# Antibody substitutions against Biotrophy-associated secreted protein 4

Our target was Biotrophy-associated secreted protein 4, from the blast fungus Pyricularia.

Target sequence: MQLSFSAIAILLAFAVNHATADSHQNLVCVRTYPDNNSAENLEATRCACDWLKKNGKCDDCTIWENRLCHSDAKSLDGNEFEDACVRKCPNLGATGSSIPPA

The binder was an antibody Fv, with its heavy chain (HC) and light chain (LC) each numbered sequentially.

Starting design: VH: EVQLVQSGAEVKKPGESLRISCKGSGYSFTDYIITWVRQMPGKGLEWMGRILDKYSLINYSPSFQGHVTISADKSISTAYLQWSSLKASDTAMYYCARIDLYSDPYADYWGQGTLVTVSS VL: DIQMTQSPSSLSASVGDRVTITCRASQSIDDDLNWYQQKPGKAPKLLIYAADTLQSGVPSRFSGSGSGTDFTLTISSLQPEDFATYYCQQVYNPDNYTFGQGTKVEIK

Backbone model:
């Protein structure tokens, strides 16, 4: 009885995490400095947003507030956006990504 | 094919203004960063700064901040380097080069150079 | 600013020699290091990026190695067309992509 419940719970948690994880409406690239201070990085955010749209990863992505990448459809994958900030747009100094404050 | 063509050599006097140009062709100008590099006679390469016109991004080396102006006009695929008041120490060869916005930061194509001579 | 120091400043070598040029960064730059070749009166030419990745069209006798602070450019068998000045450049700090001072390779 313990085995069947634990196995189902593990499978459901794993499937739910893969199906719904990391989907966002709003993301920014950030630069984190050696002193652990972080700042939003607009140029990297523009580049990452444009790259994702150009490569079919976020069809409705656009820059809002001259600050953040926005998707009405909530199509921003958190992992893909961070990869774009750091690896697809490597010239702009971003070290990661963040959900911007409301 | 891909080319960066710079404006011709200049002979100027101290205190004069100057703008030199770097025209790109054979590629999508807005997908590239344009960088400027100085080489004084008999000396090494010095990074001056860069422009990514697509995002209105300009960065200057601390050594050149306030001494030159970098700009671009994407409608004619041209980047500029400008002095408002030349000094004799500005005598050098100036190169432009491009860096793909979406790749590792390296300059794959270079302009032929513009020699600027500033003498009394 | 990240300072880049090349060694030696110049060297003399014969065709067929193995040549090694080093570049040291004043702080860790991971693998964010480029090598350029420049011949007199010509623009620089990219040889290697990301410390060890050979640019398309560059002969396989050129190789790069290193990470962190210490980097090496090697020419396994020097050819007549390889007599030039070689520059390293760090691209770790996007605010200032500093060059090394150069290493002149001359015919012996």
């Amino acid at each position: 009885m313990q085995l069947s419940f634990s196995a189902i719970a593990i499978l459901l948690a794993f499937a739910v995490n893969h199906a719904t994880a990391d989907s966002h409406q709003n993301l920014v690239c950030v630069r984190t400095y050696p002193d652990n201070n972080s700042a939003e990085n607009l140029e990297a955010t523009r580049c990452a947003c444009d790259w994702l749209k150009k490569n079919g990863k976020c069809d409705d992505c656009t820059i809002w507030e001259n600050r953040l990448c926005h998707s009405d459809a909530k199509s921003l994958d958190g992992n893909e956006f961070e990869d774009a900030c750091v690896r697809k747009c490597p010239n702009l100094g971003a070290t990661g990504s963040s959900i911007p404050p409301a | 094919e891909v080319q960066l063509v710079q404006s011709g050599a200049e002979v100027k006097k101290p205190g004069e203004s100057l703008r030199i140009s770097c025209k790109g062709s054979g590629y999508s100008f807005t997908d590239y960063i344009i960088t400027w590099v100085r080489q004084m006679p008999g000396k090494g390469l010095e990074w001056m700064g860069r422009i990514l016109d697509k995002y209105s991004l300009i960065n200057y080396s601390p050594s050149f901040q306030g001494h030159v102006t970098i700009s671009a006009d994407k409608s004619i695929s041209t980047a500029y380097l400008q002095w408002s008041s030349l000094k004799a120490s500005d005598t050098a060869m100036y190169y432009c080069a491009r860096i793909d916005l979406y790749s590792d930061p390296y300059a794959d194509y270079w302009g032929q150079g513009t020699l600027v001579t500033v003498s009394s | 600013d990240i300072q880049m120091t090349q060694s030696p400043s110049s060297l003399s070598a014969s065709v067929g020699d193995r040549v090694t040029i080093t570049c040291r960064a004043s702080q860790s730059i991971d693998d964010d290091l480029n090598w350029y070749q420049q011949k007199p009166g010509k623009a620089p030419k990219l040889l290697i990026y990301a410390a060890d990745t050979l640019q398309s069209g560059v002969p396989s006798r050129f190789s790069g190695s290193g990470s962190g602070t210490d980097f090496t450019l090697t020419i396994s068998s020097l050819q007549p067309e390889d007599f030039a000045t070689y520059y390293c450049q760090q691209v770790y700090n996007p605010d200032n992509y500093t060059f090394g001072q150069g290493t002149k390779v001359e015919i012996k």

The site on the target combined helical residues (Glu43, Arg46, Cys47, Asp50, Trp51, Lys54 and Lys88), Arg31 on a strand, and a loop from Cys89 to Gly93. Every structure and outcome here was computed, and none came from an experiment.

## Threonine in place of HC Tyr55, aspartate in place of HC Ser103

Once these substitutions were introduced, the predicted interaction weakened sharply, and the mutant could not be placed reliably. Tyr55, in CDR-H2, had rested against target Arg46 and Cys47 and hydrogen-bonded to both and to Asp50. Ser103, in CDR-H3, had made a backbone hydrogen bond to target Asn91. Threonine probably lacked the ring's reach, though the new charge at 103 could also have hurt.

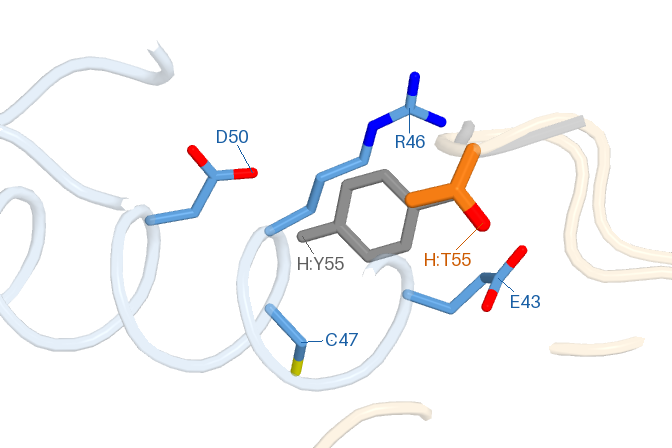
Threonine (new, orange) in place of HC Tyr55 (old, gray), overlaid on the earlier pose, with target Glu43, Arg46, Cys47 and Asp50 in blue. The close-ups each come from a single predicted structure, whose polar contacts are dashed; the text follows the consensus of the predictions, so the two can differ.

## Methionine in place of HC Leu57, arginine in place of HC Tyr102

Predicted affinity following this pair turned out far lower, with no dependable pose. Leu57 had leaned on target Glu43, and Tyr102 had covered target Cys47, Trp51 and Cys89. That largely nonpolar patch plausibly suited a ring better than a charge, but the two effects could not be separated.

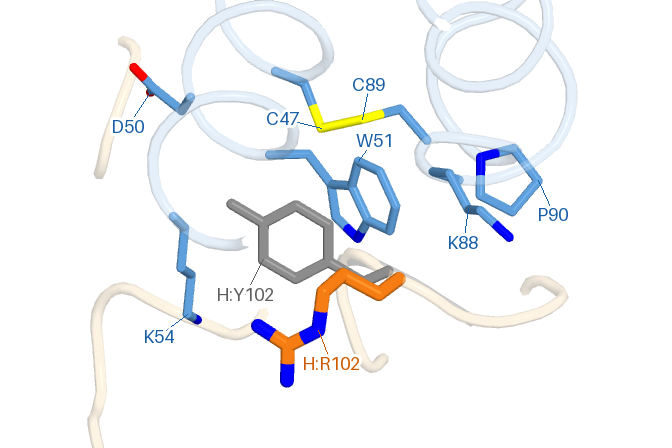
Arginine in place of HC Tyr102, overlaid on the earlier pose, near target Cys47, Trp51 and Cys89.

## Phenylalanine in place of HC Tyr106

What this mutant did to predicted binding was improve it, and it became the running best. The substitution removed a hydroxyl from CDR-H3. Neither ring kept contact with the target, so the contacts left the gain unexplained.

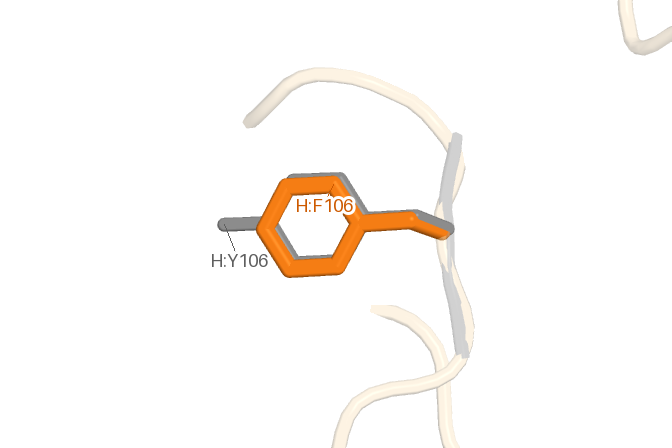
Phenylalanine in place of HC Tyr106, with the old binder overlaid on the new pose and no target residue nearby.

## Glutamine in place of HC Ile58

With glutamine here, the modelled interaction weakened greatly and the pose became uncertain. Ile58 had no lasting target contact to lose. Perhaps its branched, nonpolar side chain had supported CDR-H2.

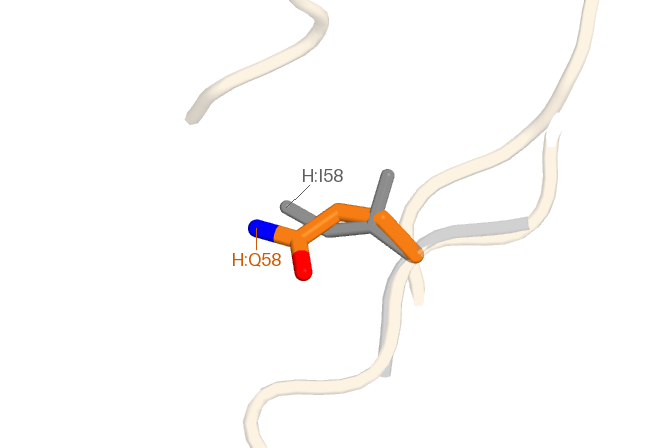
Glutamine in place of HC Ile58, overlaid on the earlier pose, with no target residue nearby.

## Glutamate in place of HC Asp104, isoleucine in place of LC Pro94

Computed affinity came out about the same, so the running best stayed. Either acid at 104 only grazed target Pro90 and Asn91. In CDR-L3, proline had lain against target Arg31 and Gly93, whereas isoleucine met Leu92 and Gly93. LC Tyr97 also lost its hydrogen bond to target Asn91, at no evident net cost.

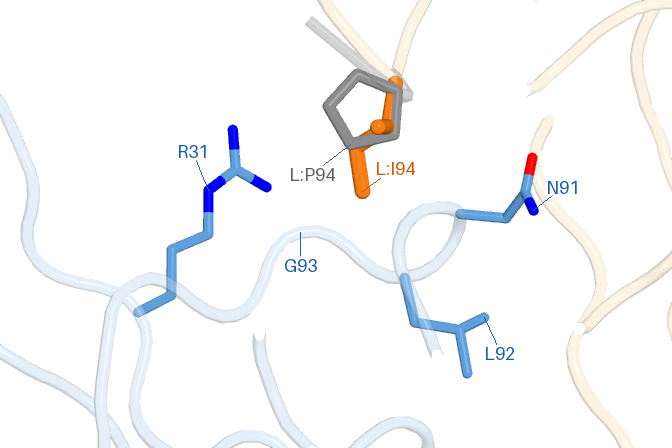
Isoleucine in place of LC Pro94, beside target Arg31, Asn91, Leu92 and Gly93.

## Lysine in place of LC Asp32, glutamate in place of LC Asp95

This mutant did essentially nothing to predicted binding and was set aside. Position 32, in CDR-L1, had no stable target contact with either charge. The longer acid at 95 preserved the salt bridge to target Arg31.

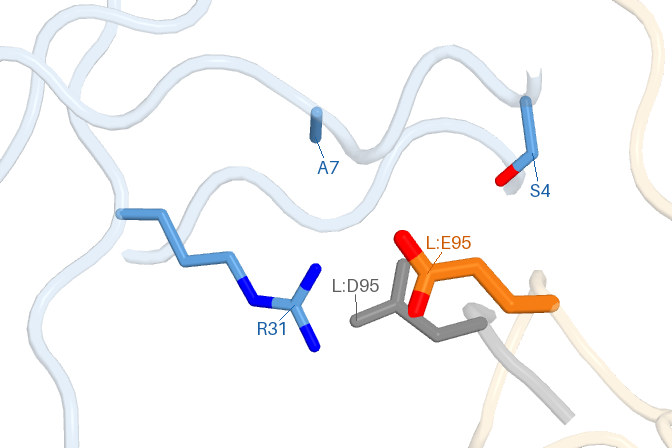
Glutamate in place of LC Asp95, with target Ser4, Ala7 and Arg31.

## Aspartate in place of HC Ser28, lysine in place of LC Asp32

Once these two went in, the predicted interaction strengthened, and both were carried forward. Neither position engaged the target steadily, before or after. Longer-range electrostatics may have contributed, but the contacts offered no explanation, and neither substitution was tested alone.

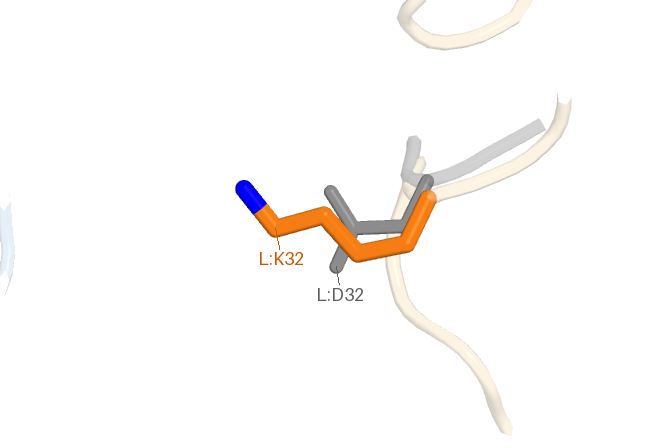
Lysine in place of LC Asp32, with no target residue nearby.

## Histidine in place of HC Leu57, phenylalanine in place of HC Ser103

Expected affinity following these substitutions was much lower, and no trustworthy pose emerged. Leu57 had touched target Glu43, while Ser103 had bonded to target Asn91 through backbone. Such a bond needs no particular side chain, but a bulky ring might have displaced the loop. Histidine could equally have been responsible.

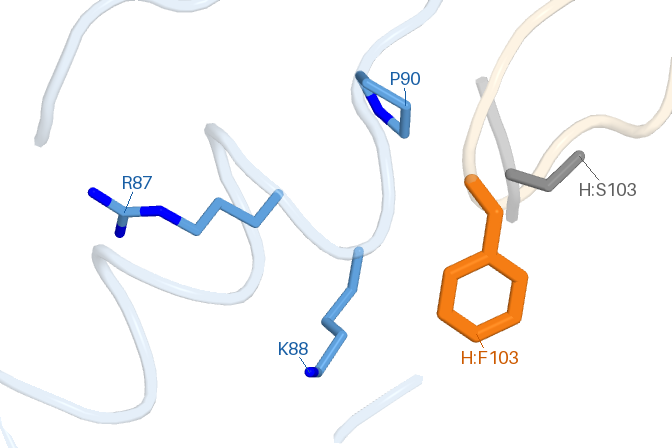
Phenylalanine in place of HC Ser103, near target Arg87, Lys88 and Pro90.

## Glutamate in place of LC Asp95

On its own, this substitution left predicted binding roughly where it was, and it was not kept. The salt bridge to target Arg31 again survived, suggesting that either length of acid served.

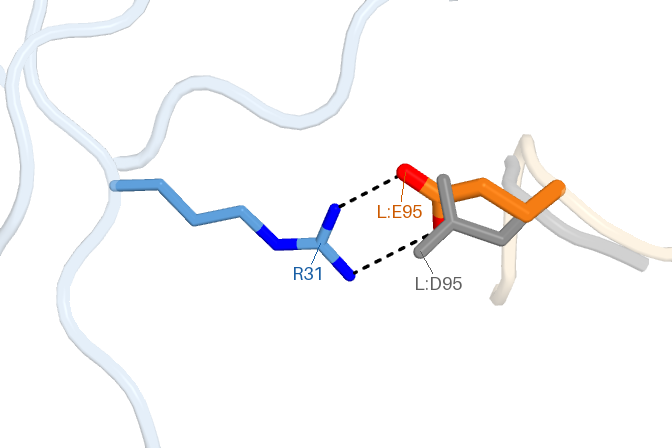
Glutamate in place of LC Asp95, beside target Arg31.

## Arginine in place of HC Lys54, tyrosine in place of LC Asn93

With both introduced, the computed interaction weakened markedly. Arginine, like lysine before it, held a positive charge near the target's own Lys54. Asn93 had brushed target Arg31, and tyrosine brushed Pro34 as well. HC Leu101 even gained a backbone hydrogen bond to target Asn91, so these contacts did not account for the drop.

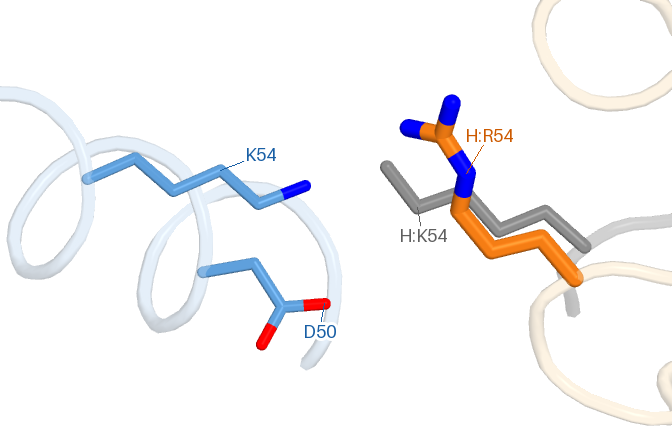
Arginine in place of HC Lys54, near target Asp50 and Lys54.

## Leucine in place of LC Pro94, isoleucine in place of LC Tyr97

Predicted affinity turned out higher, and this mutant became the running best. Proline had by now only skimmed target Arg31 and Asn91 through Gly93, whereas leucine settled against Asn91. Isoleucine gave up the tyrosine's hydrogen bond to Asn91 and made no lasting contact.

Elsewhere, HC Tyr55 reached target Leu92 and HC Leu101 gained a backbone hydrogen bond to Asn91, while HC Pro105 lost its contact with Asn91. The pair may have reseated the target loop more snugly, though neither substitution could be credited alone.

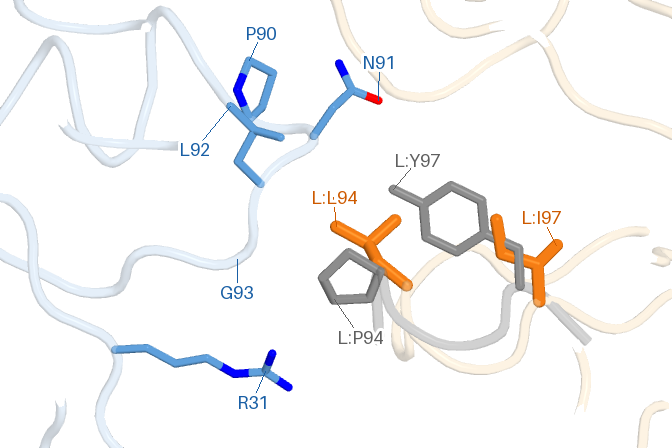
Leucine in place of LC Pro94 and isoleucine in place of LC Tyr97, with target Arg31 and Pro90 through Gly93.

## Asparagine in place of HC Tyr55, phenylalanine in place of LC Leu94

Relative to the running best, this mutant cut predicted binding severely and left the pose unresolved. Tyr55 had spanned target Glu43, Arg46, Cys47 and Leu92 and bonded to Asp50. Asparagine, like threonine, was presumably too short for that job. Phenylalanine may also have fitted poorly where leucine had met target Asn91.

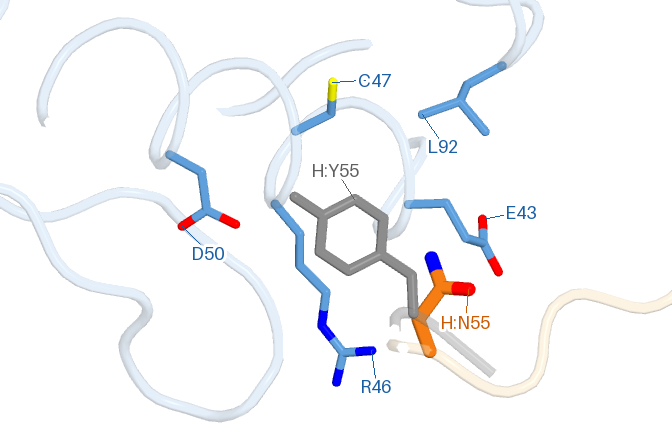
Asparagine in place of HC Tyr55, overlaid on the earlier pose, with target Glu43, Arg46, Cys47, Asp50 and Leu92.

## Isoleucine in place of HC Asp100, phenylalanine in place of HC Leu101

After these neighboring substitutions, the modelled interaction was far weaker, with no settled pose. Both original residues had made backbone hydrogen bonds to target Asn91, and Leu101 had nestled against target Cys47 and Leu92. Losing the acid or enlarging the leucine could have distorted this stretch of CDR-H3.

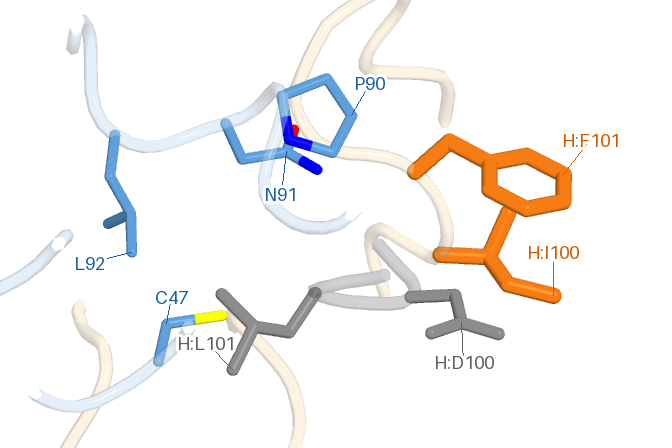
Isoleucine in place of HC Asp100 and phenylalanine in place of HC Leu101, overlaid on the earlier pose, near target Cys47, Asn91 and Leu92.

## Serine in place of HC Ile33, glutamine in place of HC Tyr102

Computed affinity came out much lower, and the binder's placement was doubtful. Ile33, in CDR-H1, had pressed against target Asn91, and Tyr102 against target Cys47, Trp51 and Cys89. Both replacements were smaller and more polar, so lost nonpolar packing was a likely cause.

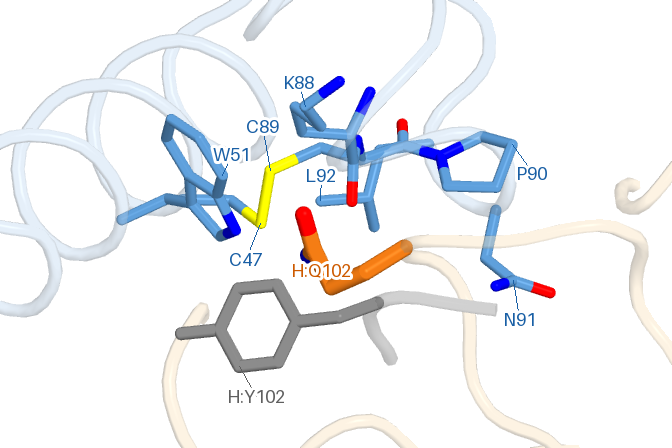
Glutamine in place of HC Tyr102, overlaid on the earlier pose, near target Cys47, Trp51 and Cys89.

## Proline in place of HC Ser103, valine in place of LC Leu94

This mutant reduced predicted binding steeply and gave no reliable pose. Both original residues had engaged target Asn91. Proline restricts the backbone and lacks an amide hydrogen, which could have disrupted the bond at 103, and valine has less reach than leucine. Aspartate, phenylalanine and proline at 103 had all accompanied large losses, though always alongside another substitution.

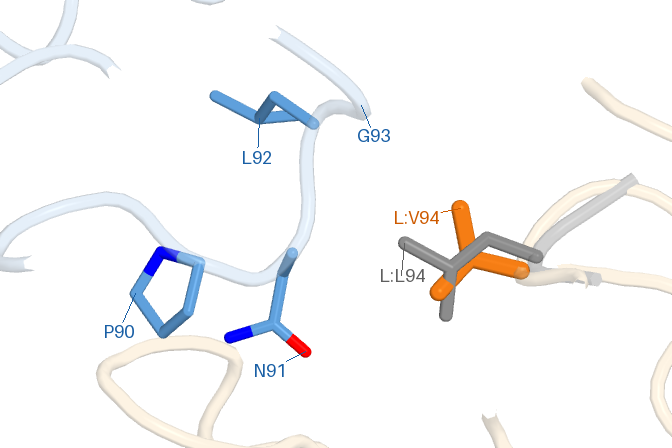
Valine in place of LC Leu94, overlaid on the earlier pose, with target Pro90 through Gly93.

## The resulting design

The overall best carried HC Asp28 and Phe106 with LC Lys32, Leu94 and Ile97. It was predicted to bind far better than the start, with a confidently modelled interface.

Final design: VH: EVQLVQSGAEVKKPGESLRISCKGSGYDFTDYIITWVRQMPGKGLEWMGRILDKYSLINYSPSFQGHVTISADKSISTAYLQWSSLKASDTAMYYCARIDLYSDPFADYWGQGTLVTVSS VL: DIQMTQSPSSLSASVGDRVTITCRASQSIDDKLNWYQQKPGKAPKLLIYAADTLQSGVPSRFSGSGSGTDFTLTISSLQPEDFATYYCQQVYNLDNITFGQGTKVEIK

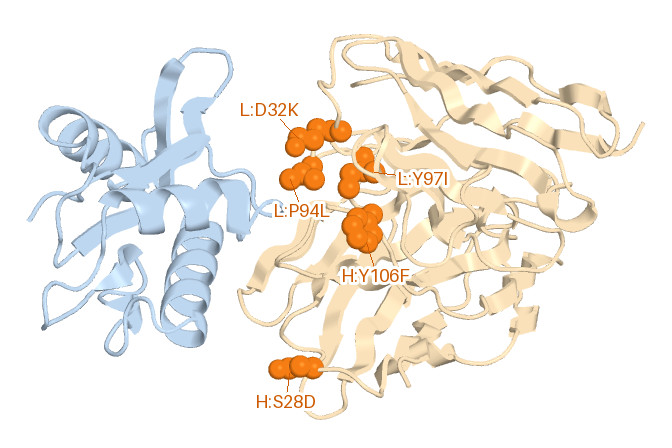
The final complex, with the target pale blue, the binder pale orange and the changed side chains as orange spheres.

## What this target wanted

The predictions favored enclosing target Asn91, with backbone hydrogen bonds from HC Asp100, Leu101 and Ser103, a hydrogen bond from HC Arg50, and aliphatic packing from HC Ile33 and LC Leu94. They favored tyrosine at HC 55, along the target's Glu43 to Asp50 stretch, and at HC 102, over its Trp51, Cys47 and Cys89. Charges complemented these: either acid at LC 95 for target Arg31, HC Asp31 for target Lys54, and HC Lys54 for target Asp50.

The predictions argued against replacing those two tyrosines, disturbing HC 100, 101 or 103, or putting glutamine at HC 58. Only the last was tested alone, so the other cautions remained inferences. Gains came from positions with little or no steady target contact, while the heavy-chain contact residues stayed in place.